# Mutational analysis of an antibody Fv designed against a phage integrase domain

The target is the N-terminal SAM-like domain of a phage integrase from Actinomycetes: MKREAVIKKIKKEAIRQGLEFRREESTRHTRIYVGAFWSNLGRHSEIDDVTVKKFFNQFQDVLGKGWWR

The starting binder is an antibody Fv: VH: QVQLVESGGGVVRPGRSLRLSCAASGFTFSKYAMNWVRQAPGKGLEWVAYITVVVQLKYYRDSVKGRFTISRDDSKNTLYLQMNSLRTEDTAVYYCARGSLVIISPDFTHRVMDVWGLGTTVTVSS VL: DIVMTQSPLSLSVTPGEPASISCRSSQSLQDSFGNNYLDWYLQKPGHSPQLLIYLASNRFSGVPDRFSGSGSGTEYTLKISRVEAEDVGVYYCMQALQYPYTFGQGTKLEIK

In silico complex, binder last:
């Protein structure tokens, strides 16, 4: 999955749920905020499906279990 | 027309409970995080609690934590505040307020309280 | 908690003249991108609060352009270029950087 598509999916769901979204860039990663929660995404342009699902699961406490399905 | 209407206020003795309701109309209630804000007589505004939509995460000011419970019923377009173990310092007008997103940039949104109810009065006295 | 301090607490203004209200926070409200998490509310007599300004300087929809906000870090200002009778009420700054969200003590604006 494209890195930008991963970020866009989180952003779209955060907005759908009325939650603040923010993105911070650094040389090593992108930090994604949804409400008070944040996690870092690496800078690889393509991300394998297992890593994508693991990253989406990190947001499950704020967006809901299985929110990305 | 977008509207919020609070109810359930009253006069109670310390240690008692009240349940406030906030009826929403004119918008899709289930898309918005919601707040309770209170104002003691002759005093300023004080944020009390906030609830998200899908997961319904709940945040409280410290002085009400463990005593107050914010909740929502999206099928009834209604926000609630269950207030237990009431104290005299809880005396206030209680407002519900809608949390709306403003889009600042593609990478940043901010939540504001854009629609407020008229308030319901809670008096806690012996 | 972040403490918000407003000055003056009361302000009396001749109609048509400018007004200025200050708000200071006990710590910076600025994030790493330079956004300032400071919102302004007006409570007119007998009414519930209404949003005026968000993120220090952005006017909310429907707010007249005689209202403007500025400031950064720990110091913020709300200005009214020409005060009108409908502007009377209590003005509150609020920080939206972190829980619990906290308000200033309010500034009462009156007409002379």
């Amino acid at each position: 999955m494209k890195r930008e598509a991963v970020i866009k999916k989180i952003k779209k769901e955060a907005i759908r749920q009325g939650l603040e979204f923010r993105r911070e860039e650094s040389t090593r990663h992108t930090r994604i905020y949804v409400g008070a929660f944040w996690s870092n995404l690496g800078r690889h342009s393509e991300i394998d499906d297992v890593t994508v699902k693991k990253f989406f699961n990190q947001f499950q406490d704020v967006l809901g279990k299985g929110w990305w399905r | 027309q977008v509207q919020l209407v609070e109810s359930g206020g009253g006069v109670v003795r310390p240690g008692r409970s009240l349940r406030l309701s906030c009826a929403a109309s004119g918008f899709t209630f289930s898309k918005y995080a919601m707040n309770w804000v209170r104002q003691a007589p002759g005093k300023g505004l004080e944020w009390v609690a906030y609830i998200t939509v899908v997961v319904q995460l709940k945040y409280y000011r410290d002085s009400v934590k463990g005593r107050f419970t914010i909740s929502r019923d999206d099928s009834k377009n209604t926000l609630y505040l269950q207030m237990n173990s009431l104290r005299t310092e809880d005396t206030a007008v209680y407002y519900c307020a809608r949390g709306s997103l403003v889009i600042i940039s593609p990478d940043f949104t901010h939540r504001v309280m854009d629609v407020w109810g008229l308030g319901t009065t809670v008096t806690v006295s012996s | 908690d972040i403490v918000m301090t407003q000055s003056p607490l009361s302000l009396s203004v001749t109609p048509g003249e400018p007004a200025s209200i200050s708000c200071r926070s006990s710590q910076s409200l600025q994030d790493s991108f330079g956004n300032n998490y400071l919102d302004w509310y007006l409570q007119k007599p007998g009414h519930s609060p209404q949003l005026l300004i968000y993120l220090a300087s952005n006017r909310f929809s429907g707010v007249p352009d005689r209202f403007s906000g500025s400031g950064s870090g720990t110091e913020y200002t709300l200005k009214i270029s020409r005060v009108e009778a409908e502007d009377v009420g209590v003005y509150y700054c609020m920080q939206a950087l972190q829980y619990p969200y906290t308000f200033g003590q309010g500034t009462k604006l009156e007409i002379k």

The site comprises a target helix bearing K11, I15 and Q17, the G18–E20 loop and the F21–E25 strand, with A36 and the helical D61–L63 nearby. Binder residues are marked VH or VL, and unmarked residues belong to the target. Numbering is sequential along each chain. All structures and effects on binding are computed, and none is measured. Each trial mutates the template, meaning the best design so far.

## VH T109D

VH T109, in CDR-H3, rests against target I15 and hydrogen-bonds to the F21 backbone through both its main chain and its hydroxyl. Aspartate here lowers predicted affinity. The variant yields no reliable structure, but a carboxylate probably cannot replace threonine's hydrogen-bond donor and methyl group.

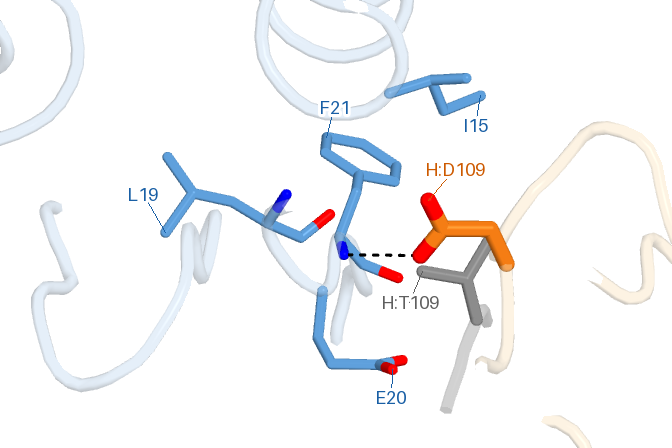
VH T109D beside target I15 and F21, with the old side chain gray, the new one orange and the target blue. The close-ups each come from a single predicted structure, whose polar contacts are dashed; a bond that most other predictions lack is treated as absent in the text.

## VH V55F

VH V55, in CDR-H2, lies against target D61, V62 and L63. Phenylalanine, when placed in the template, shifts modelled binding unfavorably. Its placement is uncertain, though the ring may be too bulky for this helical surface.

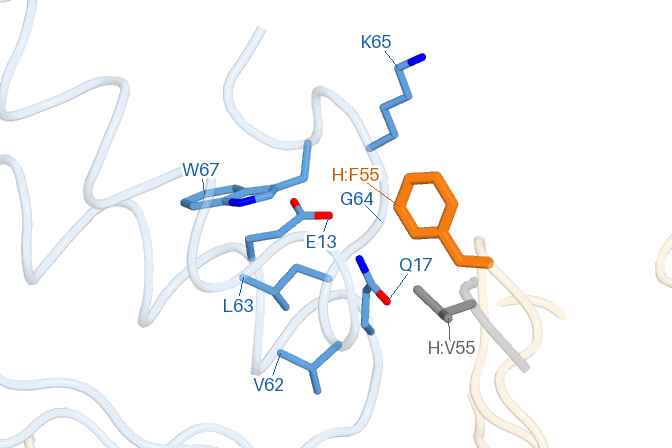
VH V55F near target Q17, V62 and L63.

## VH R111L + VL A96R

VH R111 meets target E20 through packing, a backbone hydrogen bond and a salt bridge, while VL A96 has no stable contact. The pair appears beneficial to predicted binding and becomes the template. VH L111 keeps the packing and hydrogen bond without the salt bridge, and VL R96 grazes E20. The positive charge may be better accommodated in CDR-L3, although this trial cannot apportion the credit.

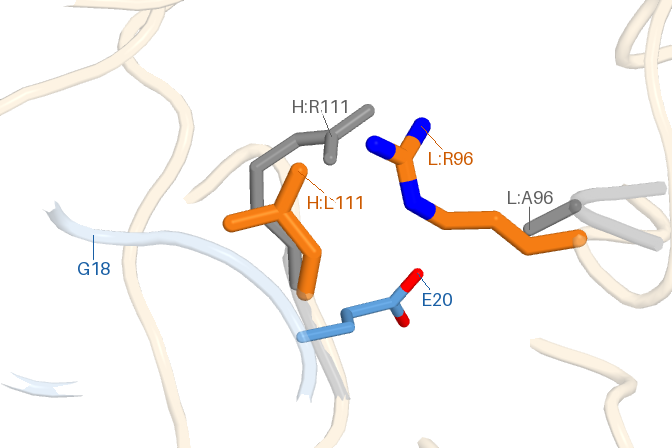
VH R111L + VL A96R near target G18 and E20.

## VH T109P

Proline replaces VH T109, which contacts target I15 and pairs with the F21 backbone. The mutation seems to diminish computed affinity greatly, and no dependable complex emerges. Proline has neither an amide hydrogen nor a hydroxyl, so it probably disrupts pairing with the strand.

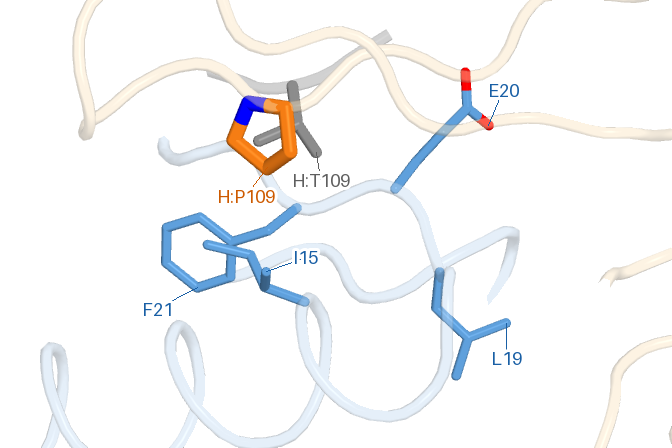
VH T109P beside target I15 and F21.

## VH V55T

In the template, VH V55 touches target V62 and L63. The threonine variant is expected to bind more weakly. It retains those contacts and even adds a hydrogen bond to the V62 backbone, which may not repay the cost of stripping water from the hydroxyl. Together with the phenylalanine result, this suggests a preference for a small, nonpolar side chain.

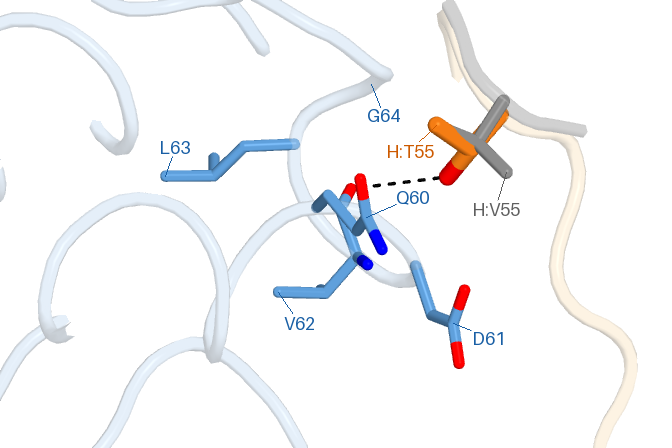
VH V55T beside target D61, V62 and L63.

## VH V54Y + VL R96H

VH V54 sits against target Q17, and VL R96 only brushes E20. The predicted outcome of this pair, relative to the template, is a loss. Both new residues keep those contacts, and VL Y99 gains packing against target A36. The contacts do not explain the decline, and neither mutation can be blamed alone.

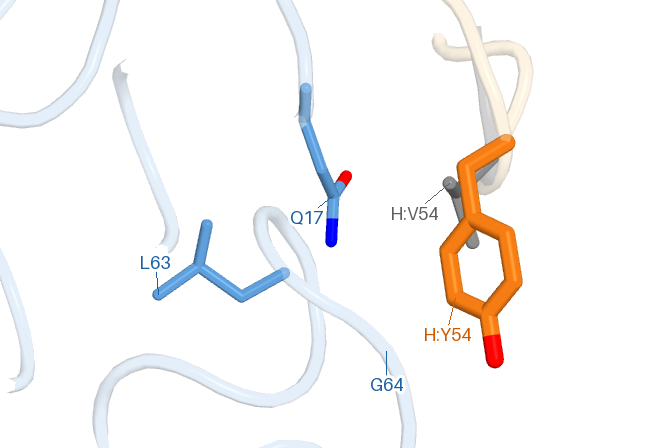
VH V54Y near target Q17, L63 and G64.

## VH V54P

Proline replaces VH V54, the neighbor of target Q17. It sharply lowers predicted affinity and leaves the binding geometry unresolved. Its constrained backbone may distort CDR-H2, where several adjacent residues touch the target.

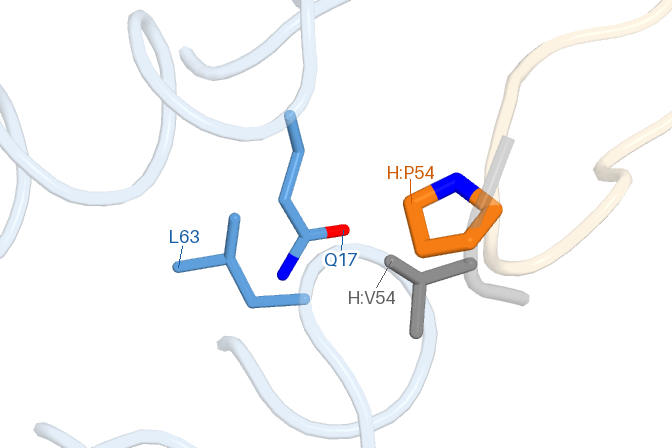
VH V54P near target Q17 and L63.

## VH L57Q + VH L101D

VH L57 contacts target V62, while VH L101 spans I15, G18, L19 and E20. Placed in the template, glutamine and aspartate shift modelled binding very unfavorably. No trustworthy structure results. Both mutations make a hydrophobic contact polar, and the aspartate may also repel E20, but their effects cannot be separated.

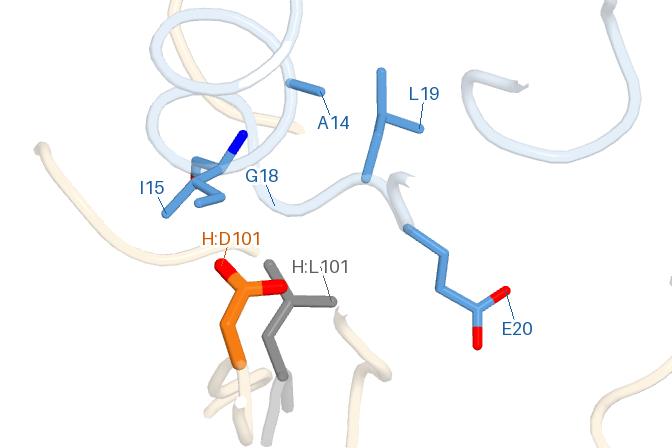
VH L101D near target I15, G18, L19 and E20.

## VH V54H

Histidine takes the place of VH V54 against target Q17. The mutation appears detrimental to predicted binding. The ring still touches Q17, so the contacts offer no clear cause; compact, β-branched valine may simply suit the loop better.

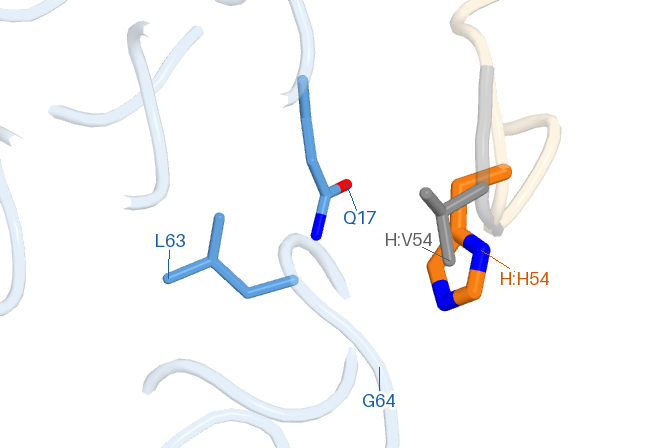
VH V54H near target Q17, L63 and G64.

## VH Y59F

VH Y59, in CDR-H2, has no persistent target contact in the template. Phenylalanine seems to leave computed affinity intact and is not carried forward. It likewise makes no lasting contact, although VH L57 now reaches target F37. The hydroxyl probably contributes little in this template.

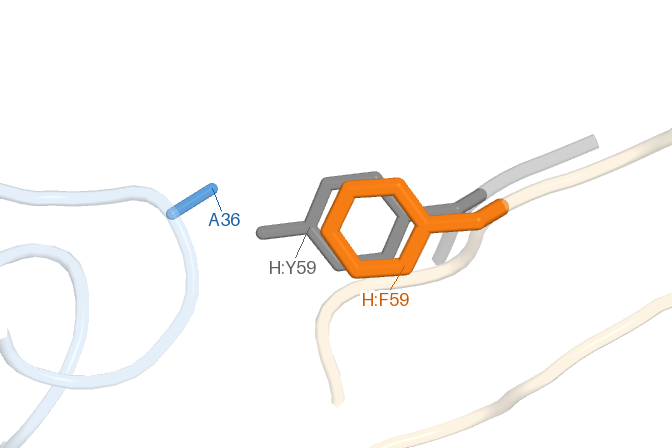
VH Y59F near target A36.

## VL S32K + VL Y101R

VL S32 hydrogen-bonds to target E24, and VL Y101 has no consistent partner on the target. The double variant is expected to bind on par with the template, which is retained. VL K32 forms a salt bridge with E24 and VL R101 just reaches E20, while VH H110 loses its hydrogen bond to E20. These changes may cancel.

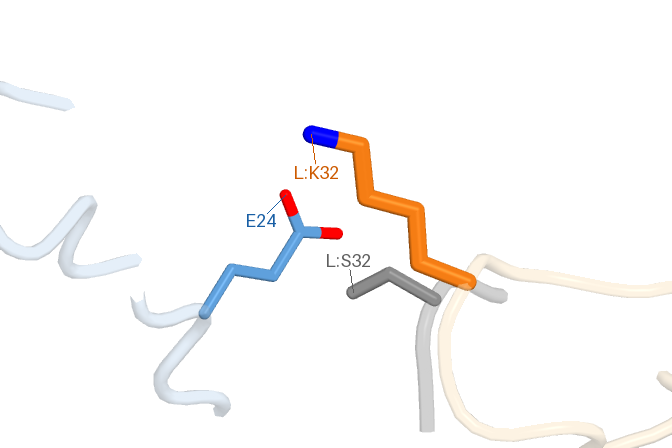
VL S32K beside target E24.

## VH G99A

VH G99 lies at the base of CDR-H3 without steadily touching the target. The predicted outcome for alanine is a gain, and the variant becomes the template. Alanine makes no stable target contact either, so the effect is presumably indirect. Its methyl group may restrict the backbone and help hold the long loop in its binding conformation.

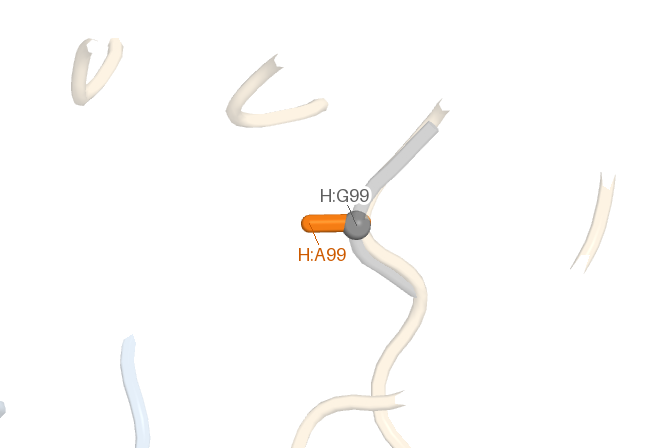
VH G99A, with no target residue close enough to draw.

## VH L111R

VH L111 lies against target E20 and hydrogen-bonds to it through the backbone. Restoring arginine lowers predicted affinity, even though those contacts persist and the salt bridge returns. Leucine is thus preferred in this template, perhaps because VL R96 already supplies positive charge near E20 and another arginine adds repulsion or desolvation cost.

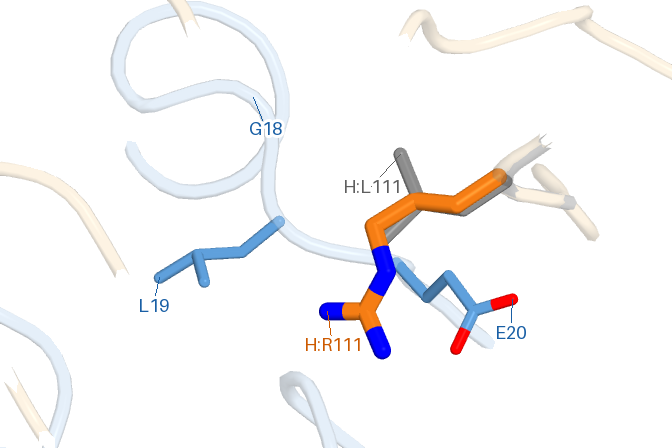
VH L111R near target G18, L19 and E20.

## VH V54W + VH P106M

VH V54 contacts target Q17, and the VH P106 backbone hydrogen-bonds to K11. Introduced together, tryptophan and methionine shift modelled binding strongly for the worse. Both contacts survive, but VH V55 loses its packing against target D61 and V62. The indole may displace CDR-H2, or removing proline may loosen CDR-H3.

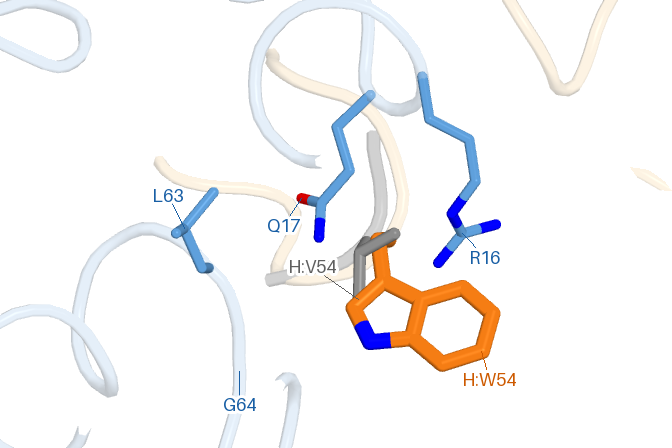
VH V54W near target R16, Q17 and L63.

## VH V54H in the VH G99A template

Histidine again replaces VH V54 beside target Q17, now with VH A99 present. It appears detrimental to computed binding here too. The Q17 contact remains, while VH L101 loses touch with target L19. The repeated result supports a local preference for valine.

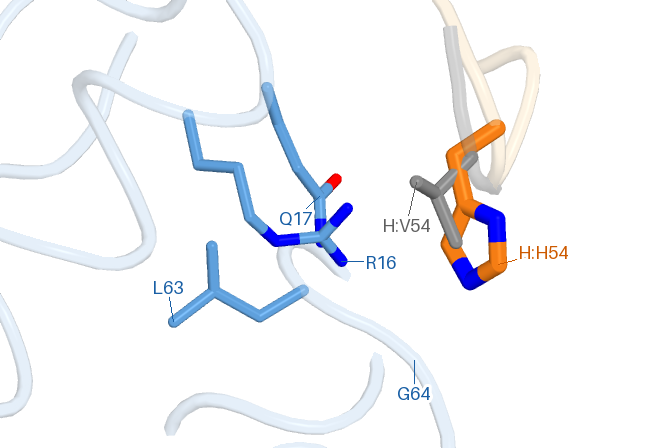
VH V54H near target R16, Q17 and L63.

## VH L101F + VH L111R

VH L101 covers target I15 and G18–E20, and VH L111 adjoins E20. Phenylalanine and arginine together seem to diminish predicted affinity greatly. No reliable complex is obtained. The arginine is already unfavorable alone, so this trial cannot establish what phenylalanine does by itself.

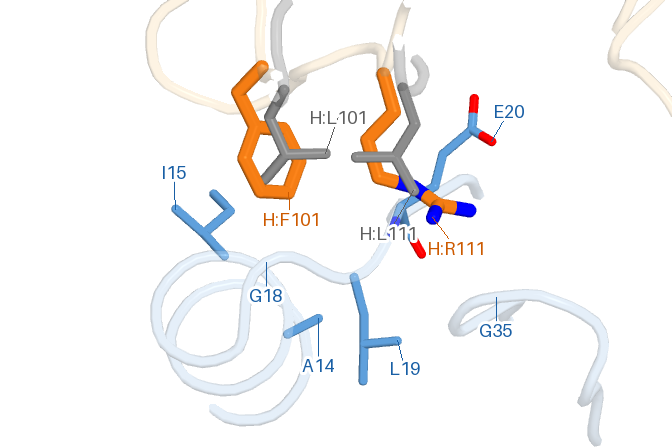
VH L101F + VH L111R near target I15, G18 and E20.

## VH L101F

Phenylalanine alone replaces VH L101 over target I15 and G18–E20. This variant is expected to bind more strongly than the template and replaces it. The ring concentrates on I15 and G18. VH A33 now touches G18, VH Y50 hydrogen-bonds to the G18 backbone, and VH V53 pairs main chain to main chain with Q17. Meanwhile VH V55 releases D61 and V62, and VH P106 loses its bond to K11.

The flat ring probably settles over the glycine, which has no side chain to obstruct it, and reseats the neighboring loops. The preceding loss therefore seems to stem from VH R111 or its combination with the ring.

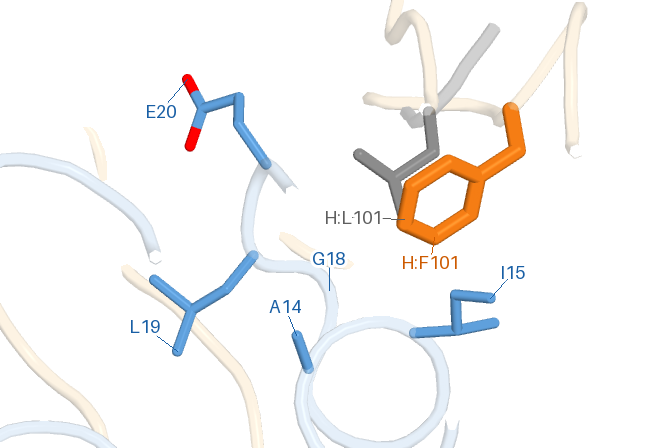
VH L101F near target A14, I15 and G18.

## The resulting design

The best design carries VH G99A + VH L101F + VH R111L + VL A96R: VH: QVQLVESGGGVVRPGRSLRLSCAASGFTFSKYAMNWVRQAPGKGLEWVAYITVVVQLKYYRDSVKGRFTISRDDSKNTLYLQMNSLRTEDTAVYYCARASFVIISPDFTHLVMDVWGLGTTVTVSS VL: DIVMTQSPLSLSVTPGEPASISCRSSQSLQDSFGNNYLDWYLQKPGHSPQLLIYLASNRFSGVPDRFSGSGSGTEYTLKISRVEAEDVGVYYCMQRLQYPYTFGQGTKLEIK

It is predicted to bind far better than the starting Fv, with moderate confidence in the modelled interface.

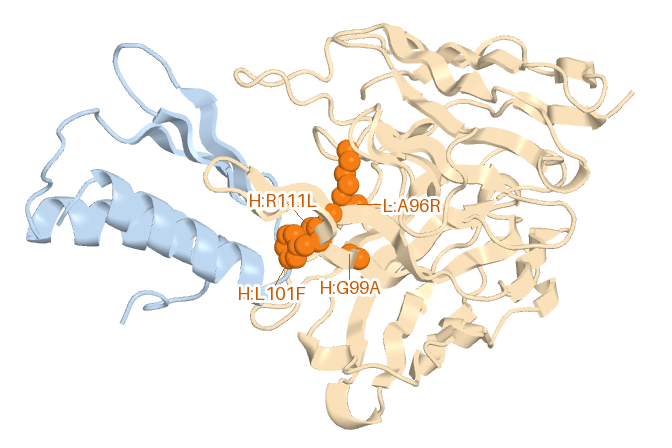
The final complex, with the target pale blue, the binder pale orange and the mutated side chains as orange spheres.

## What the target wants from a binder

The predictions favor a CDR-H3 that pairs with the target strand, VH D107 with R23 and VH T109 with F21, where threonine also supplies a hydroxyl. They favor phenylalanine at VH 101 over I15 and G18, and alanine at VH 99, probably for loop support. Around target E20, the preferred arrangement is leucine at VH 111 with arginine at VL 96. In the final model that arginine forms the salt bridge, while VL Y99 and VL Y101 add hydrogen bonds. In CDR-H2, compact valines at VH 54 and VH 55 suit the surface around Q17 and L63.

The predictions disfavor proline at VH 54 or VH 109, aspartate at VH 109, rings at VH 54 or VH 55, and threonine at VH 55. They also count against making VH 57 and VH 101 polar together, and against arginine at VH 111 alongside VL R96. At this site, an added hydrogen bond or salt bridge does not by itself ensure stronger predicted binding.